Side-chain choices in a minibinder against nitrate reductase

The starting design was a 92-residue minibinder, modelled with its third and fourth helices and its C-terminal tail lying against the target, the FAD-binding FR-type domain of nitrate reductase [NADPH] from Pichia angusta.

Target sequence: RKWHKITLAEKEVISSDSRIFKFDLEHSEQLSGLPTGKHLFLRLKDSSGKYVMRAYTPKSSNSLRGRLEILIKVYFPNREYPNGGIMTNLIENLQVGNQIEVKGPVGEFEYV

Starting binder sequence: GEAEKKALEAEIKAIEAEIKAAVKAKAPEADIVKLLDKMLAVGKKLHGRDLDTFESVRKSFLLFLDDDDDEDDRLVVVSLLAQAALDGGPPD

Predicted starting complex, target first:
């Protein structure tokens, strides 16, 4: 397995702290359907160029070819935690068109 | 005190090295979980509270172990675990 690039296509605001982040897969013909109940891993670089990685469960197992949708609660900066949640703030600060990387599960993101 | 804080931080870094060595040696998951519990305990002592970021990264790490992922990715997540224990961050 290897890391694949995905591109932020849309951010759907659900509440003050929850978003659905909608990504386009590298190739529109990549396997349909979201992972069937296991996790995928996202990675981004922080401001110092170091990777930050976390596991996420995709929002749905619908047969969405070329798309990946992830519901994420963002842990914003506050007085107690001036930086907030490191991973979720990196994701929240993505702009449409920015790329991040995804890995797994086995068989997903493979070219058919 | 400051001396105790530095000692706890050094202990977290030593446990990080132990976990990395265990990953490279392909130690049983149970052995690695014991080291994670030790790091969590030291981090809780350092900050005097729960380590919610650490627990989020720990969940991701254990999933990497199950998925037979690249050793390099596992080692990166071990570094993230140690940093989370040192920082004592919020849920993430």
């Amino acid at each position: 397995r290897k890391w694949h690039k995905i591109t932020l296509a849309e951010k759907e605001v659900i509440s003050s702290d929850s978003r659905i982040f909608k990504f386009d897969l590298e190739h529109s013909e990549q396997l349909s359907g979201l992972p069937t109940g296991k996790h995928l891993f996202l990675r981004l670089k922080d401001s110092s160029g170091k990777y930050v990685m976390r596991a996420y469960t995709p929002k749905s197992s619908n047969s969405l070819r070329g798309r990946l949708e992830i519901l994420i609660k963002v842990y914003f900066p506050n007085r107690e935690y001036p930086n907030g949640g490191i991973m979720t703030n990196l994701i929240e600060n993505l702009q449409v068109g920015n790329q991040i990387e995804v890995k797994g599960p086995v068989g997903e993101f493979e070219y058919v | 005190g400051e001396a105790e804080k530095k000692a706890l931080e050094a202990e977290i870094k030593a446990i990080e090295a132990e976990i990395k060595a265990a990953v490279k040696a392909k130690a049983p998951e149970a052995d690695i979980v014991k080291l994670l519990d030790k790091m969590l305990a030291v981090g809780k002592k350092l900050h005097g509270r729960d380590l919610d970021t650490f627990e989020s990264v720990r969940k991701s790490f254990l999933l990497f172990l199950d998925d037979d992922d690249d050793e390099d990715d596992r080692l990166v997540v071990v570094s993230l675990l140690a940093q989370a224990a040192l920082d004592g961050g919020p849920p993430d």

On the binder's third helix, Leu63 and Phe64 rested against the target's Phe41. On the fourth, Asp73 paired with the target's Arg43 and Lys103, while Val76 and Leu80 lay along the target strand carrying Met53. In the tail, Pro90 and Pro91 met target tyrosines, and Asp92 sat at the start of a short target helix. All structures and binding effects described here were computed, and only experiments could confirm them.

The binder was first altered by putting tyrosine in place of Leu63, and its predicted grip on the target loosened. Leucine had nestled against the target's His39 and Phe41, whereas tyrosine lay against the target's Pro105. Nearby, binder Ser60 lost a hydrogen bond and Asp67 a salt bridge, suggesting that the longer, hydroxyl-tipped side chain unsettled the third helix. The starting design remained the running best.

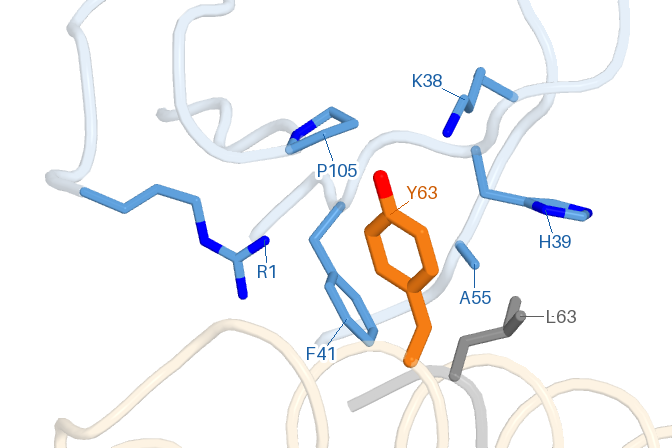
Tyrosine (orange) in place of binder Leu63 (gray), with target residues including His39, Phe41 and Pro105 in blue. In every panel, a dashed line is a polar contact in that particular model; the description keeps to bonds found in a majority of the models.

The variant with serine in place of Asp92 was predicted to lose affinity. Aspartate had formed a salt bridge with the target's Arg54 and hydrogen bonds to the backbone of its Ile86, Met87 and Thr88. The variant could not be placed reliably on the target, so its contacts offered no explanation, and it was set aside.

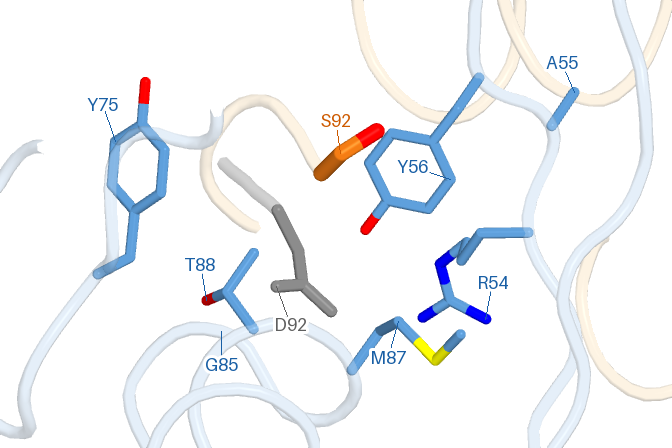
Serine in place of binder Asp92, shown with target Arg54, Tyr56, Met87 and Thr88.

With threonine in place of Asp67, asparagine in place of Leu80 and aspartate in place of Gln83, the modelled grip was far tighter than before. Leu80 had simply leaned on the target's Val52 and Met53. Asn80 hydrogen-bonded to the target's Arg54 and to the backbone of its Tyr51 and Met53, a natural role for an amide, which can both donate and accept hydrogen bonds. Asp83 formed a salt bridge with the target's Lys50, where glutamine had made no lasting contact. Thr67 gave up aspartate's bonds to the target's Arg1 and only grazed its Phe41. No single mutation could be credited from this comparison, and all three passed into the new running best.

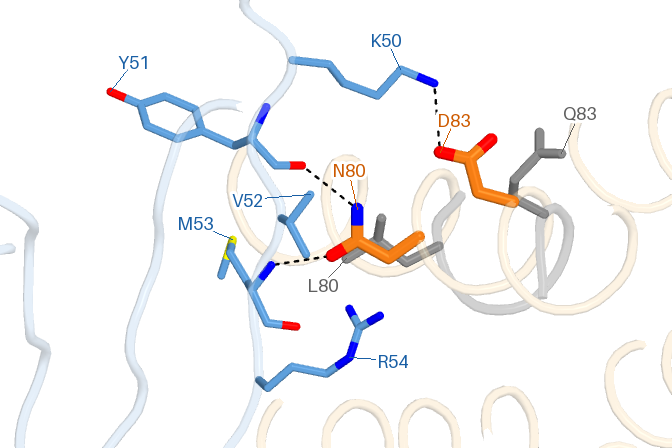
Asparagine in place of binder Leu80 and aspartate in place of Gln83, with target residues Lys50 through Arg54.

The running best was then given phenylalanine in place of Asn80, glutamine in place of Pro90 and serine in place of Asp92. Its predicted grip loosened greatly. The mutations removed the strand-binding amide, a proline lying against the target's Tyr75 and Tyr81, and the tail's acidic side chain. No dependable pose emerged, so the loss could not be divided among them.

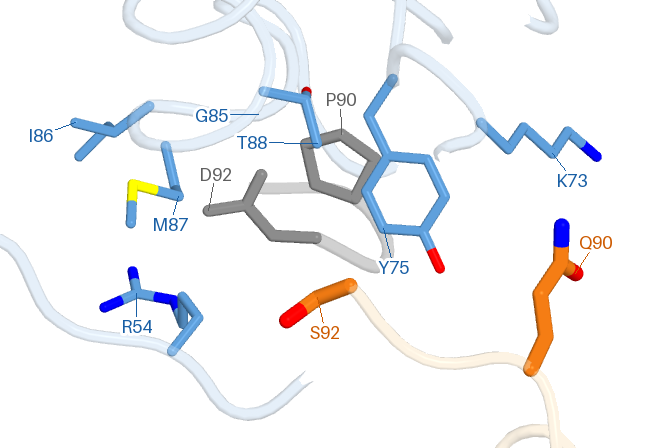
Serine in place of binder Asp92 and glutamine in place of Pro90, with target Arg54, Tyr75 and Gly85 through Thr88.

The variant with alanine in place of Asn80 was computed to lose a great deal of affinity. Alanine's methyl group only brushed the target's Met53 and Arg54 and could make none of asparagine's hydrogen bonds. This mutation isolated position 80, and it suggested that those bonds were a major support of the interface. Asparagine stayed.

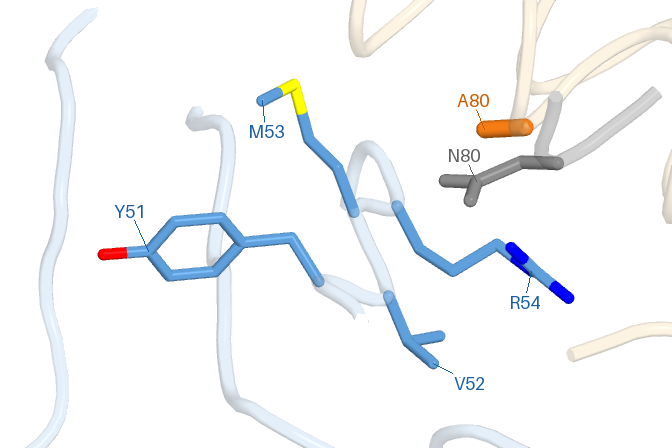
Alanine in place of binder Asn80, with target Tyr51, Val52, Met53 and Arg54.

When serine in place of Asp92 was tried alone on the running best, the predicted grip was about as tight as before. The salt bridge to the target's Arg54 disappeared, but serine hydrogen-bonded to its Tyr56 and held its Met87 and Thr88 backbone to backbone. The same mutation had hurt the starting design, so the new contacts on the fourth helix may have made the binder less dependent on this side chain. Asp92 was retained.

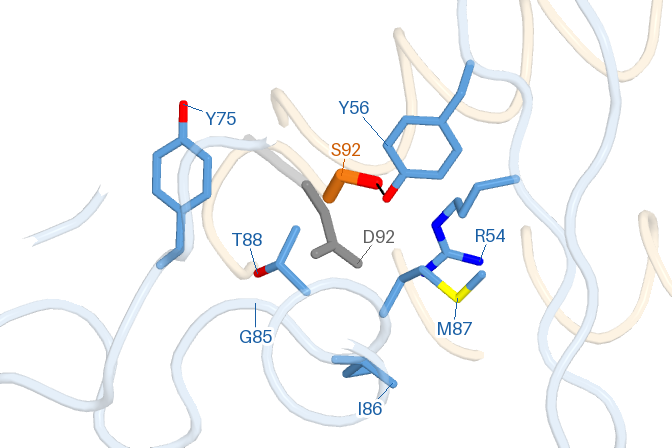
Serine in place of binder Asp92, with target Arg54, Tyr56, Ile86, Met87 and Thr88.

The binder next received tryptophan in place of Asn80, phenylalanine in place of Gly88 and tyrosine in place of Pro90. Its modelled grip became far looser. Large rings replaced the amide on the fourth helix and two compact tail residues near the target's Tyr81. The pose was too uncertain to interpret, although the alanine variant suggested that losing Asn80 could have been enough.

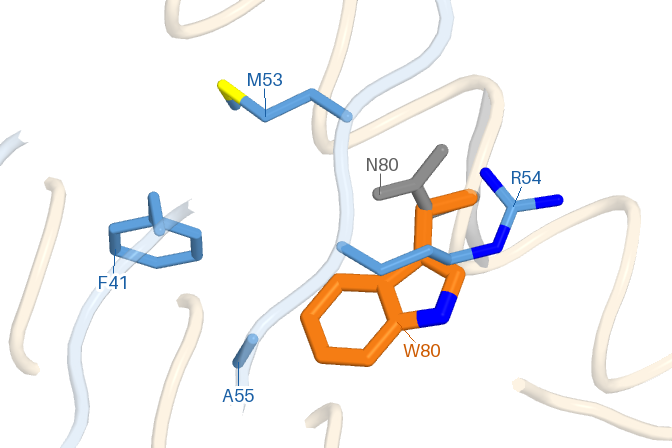
Tryptophan in place of binder Asn80, with the earlier binder overlaid on the new pose and target Phe41, Met53, Arg54 and Ala55 shown.

The variant with tryptophan in place of Asp73 was predicted to suffer a large loss of affinity. Aspartate had hydrogen-bonded to the target's Trp3 and formed salt bridges with its Arg43 and Lys103. Tryptophan lay against the target's Phe41, Met53 and Lys103 but made none of those bonds. Nonpolar bulk seemed a poor substitute for negative charge beside these basic residues.

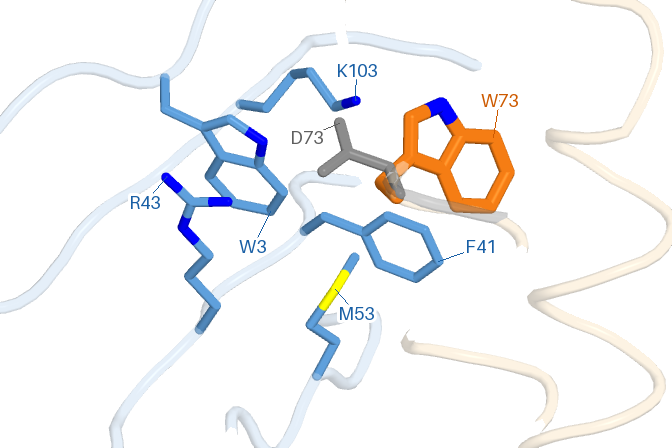
Tryptophan in place of binder Asp73, with target Trp3, Phe41, Arg43, Met53 and Lys103.

With phenylalanine in place of Asp73, the computed grip was looser than that of the running best. Unlike tryptophan, this smaller ring stayed in touch with the target's Trp3, which may explain the milder loss. The salt bridges were again missing, however, and aspartate was kept.

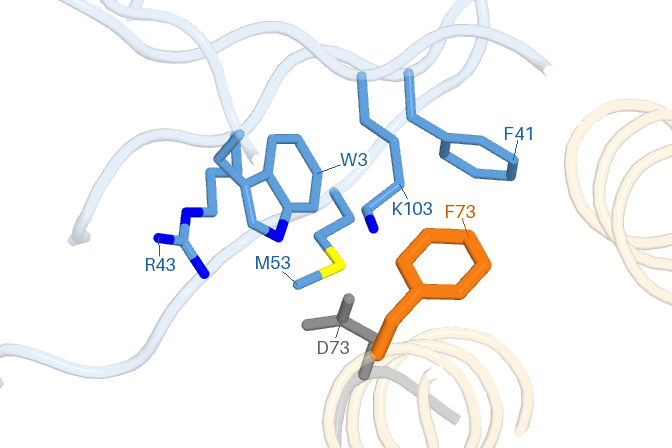
Phenylalanine in place of binder Asp73, with target Trp3, Phe41, Arg43, Met53 and Lys103.

The binder was altered by putting leucine in place of Val77, on the fourth helix, and its predicted grip tightened. Both side chains touched the target's Met53, so the contacts did not explain the gain. Leucine's longer reach or its greater preference for helices may have helped. Leu77 joined the running best.

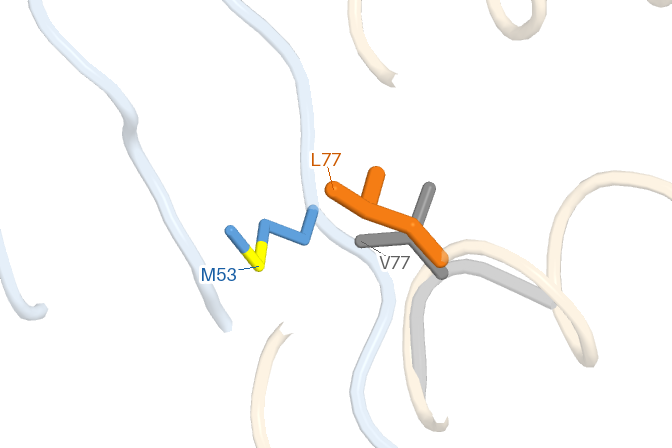
Leucine in place of binder Val77, with target Met53.

The variant with aspartate in place of Ser60 was predicted to gain affinity. In the running best, this third-helix serine touched only the target's Phe41. Aspartate kept that contact, reached the target's Arg54 and Ala55, and hydrogen-bonded to the Ala55 backbone, as serine had in the starting design. A carboxylate is a strong hydrogen-bond acceptor, and the nearby arginine may have favored its charge, although no salt bridge appeared. Asp60 was carried forward.

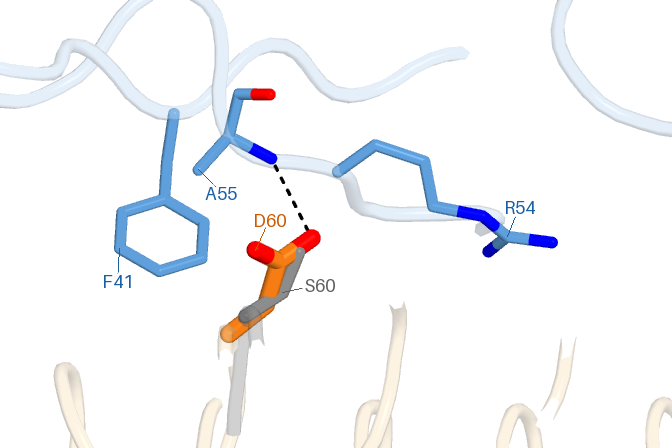
Aspartate in place of binder Ser60, with target Phe41, Arg54 and Ala55.

With methionine in place of Pro91, the modelled grip was neither clearly tighter nor looser. Each residue rested on the target's Tyr75, suggesting that this tail contact did not depend on proline's rigid ring. The running best kept proline.

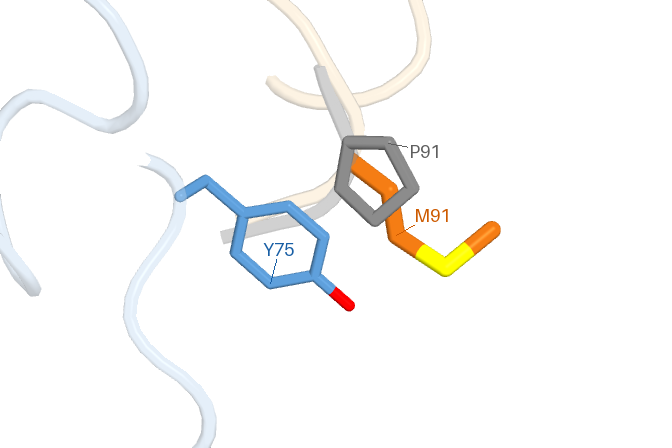
Methionine in place of binder Pro91, with target Tyr75.

The binder was then given glutamine in place of Asp92, which left its predicted grip much as it was. Glutamine gave up the salt bridge to the target's Arg54, but hydrogen-bonded to its Tyr56, lay against its Tyr75 and held its Ile86, Met87 and Thr88 through the backbone. As with serine, main-chain bonds apparently helped compensate. The mutation was not adopted.

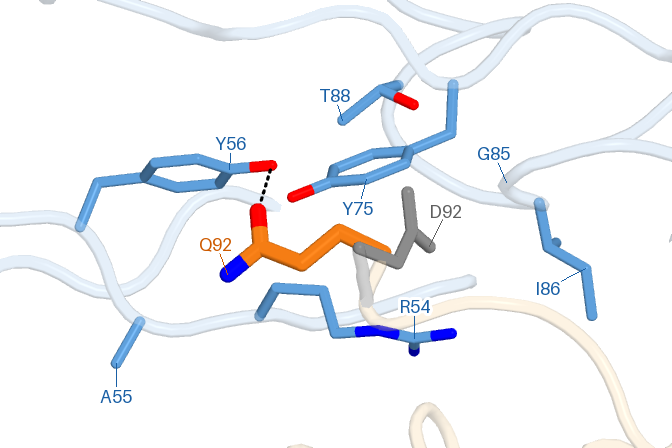
Glutamine in place of binder Asp92, with target Arg54, Tyr56, Tyr75, Ile86 and Thr88.

The variant with phenylalanine in place of Leu63 was expected to keep roughly the affinity of the running best. By this stage leucine touched the target's Val106 and Gly107 as well as its His39 and Phe41. Phenylalanine preserved the latter pair, which tyrosine had abandoned in the starting design. An aromatic ring therefore seemed acceptable here, though it earned no place in the running best.

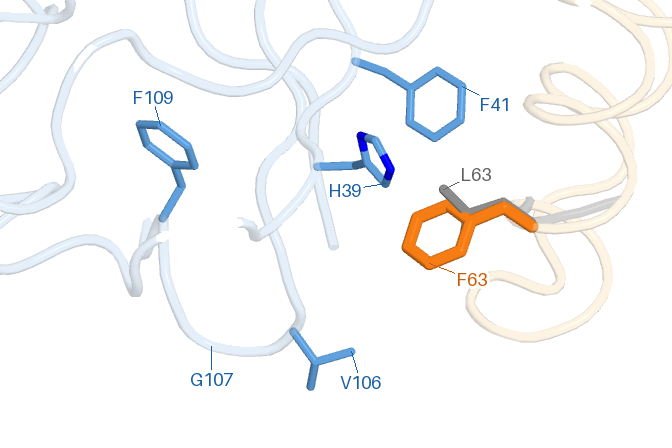
Phenylalanine in place of binder Leu63, with target His39, Phe41, Val106 and Gly107.

With isoleucine in place of Leu63, the computed grip was again about unchanged. Isoleucine also held the target's His39 and Phe41 while losing its Val106 and Gly107, reinforcing the inference that the first pair mattered more. Leucine remained.

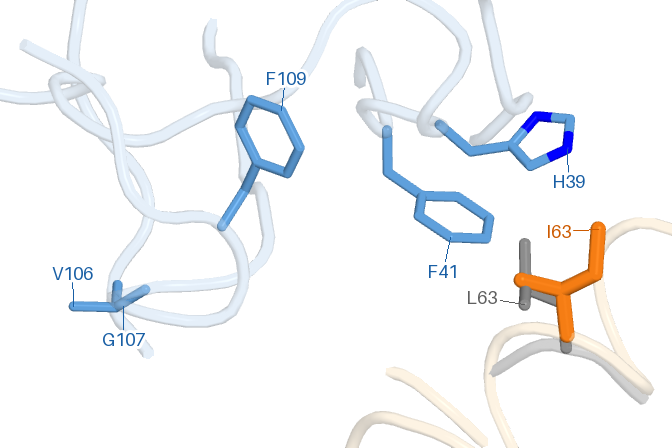
Isoleucine in place of binder Leu63, with target His39, Phe41, Val106 and Gly107.

The binder was altered by putting glutamate in place of Asn80, and its predicted grip loosened. Glutamate formed a salt bridge with the target's Arg54 and kept the bond to its Met53 backbone, but lost the bond to its Tyr51 backbone. A charged carboxylate cannot donate a hydrogen bond, so it probably matched this strand less well than the amide, which was retained.

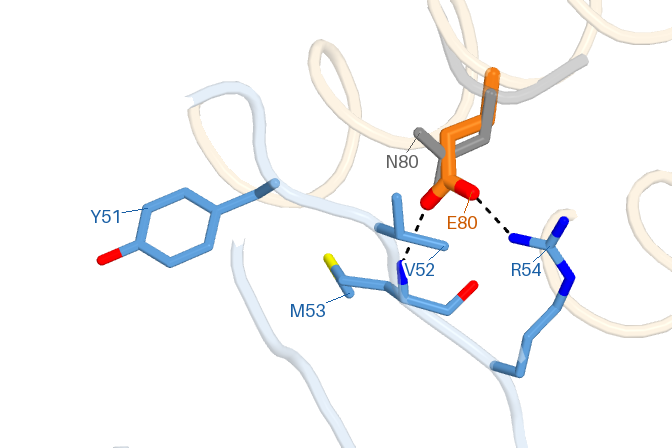
Glutamate in place of binder Asn80, with target Tyr51, Val52, Met53 and Arg54.

The variant with tyrosine in place of Asp60, leucine in place of Phe64 and phenylalanine in place of Asp87 was predicted to lose affinity. Tyr60 traded the bond to the target's Ala55 backbone for one to its His39, and may have crowded out binder Leu63, which left the target's His39 and Phe41. Leu64 no longer reached the target's Met53. On the fourth helix, Phe87 still touched the target's Ile86 but lacked aspartate's hydrogen bond to its Asn83. Any of these mutations could have contributed, and none was kept.

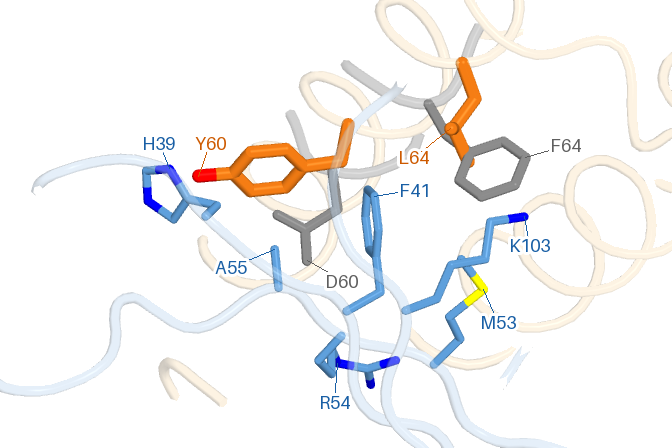
Tyrosine in place of binder Asp60 and leucine in place of Phe64, with target His39, Phe41, Met53 and Ala55.

The best design overall carried Asp60, Thr67, Leu77, Asn80 and Asp83. It was predicted to bind far better than the starting design, and its interface was modelled with confidence.

Final binder sequence: GEAEKKALEAEIKAIEAEIKAAVKAKAPEADIVKLLDKMLAVGKKLHGRDLDTFESVRKDFLLFLDTDDDEDDRLVLVSNLADAALDGGPPD

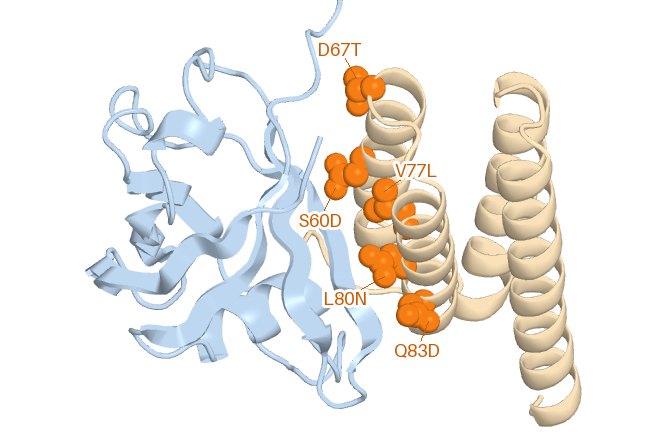
The final complex, with the target in pale blue, the binder in pale orange and the side chains that differ from the start as orange spheres.

Taken together, the predictions favored short polar side chains matched to the target's backbone and basic residues. The clearest cases were asparagine at binder position 80, bonding to the strand at target Tyr51 and Met53, and aspartate at binder position 73, facing target Trp3, Arg43 and Lys103. Aspartate at binder position 60, beside target Ala55, also helped. Binder Thr67 and Asp83 belonged to the favored combination but were never tested alone.

Around these anchors, the predictions favored nonpolar packing: leucine at binder position 77 against target Met53, and leucine, isoleucine or phenylalanine at position 63 against target His39 and Phe41. In the improved designs the binder's tail allowed some choice, accepting methionine at 91 and serine or glutamine at 92. The choices to avoid, by these predictions, were tyrosine at 63, aromatic rings in place of the charge at 73, and any of the tested replacements for the asparagine at 80.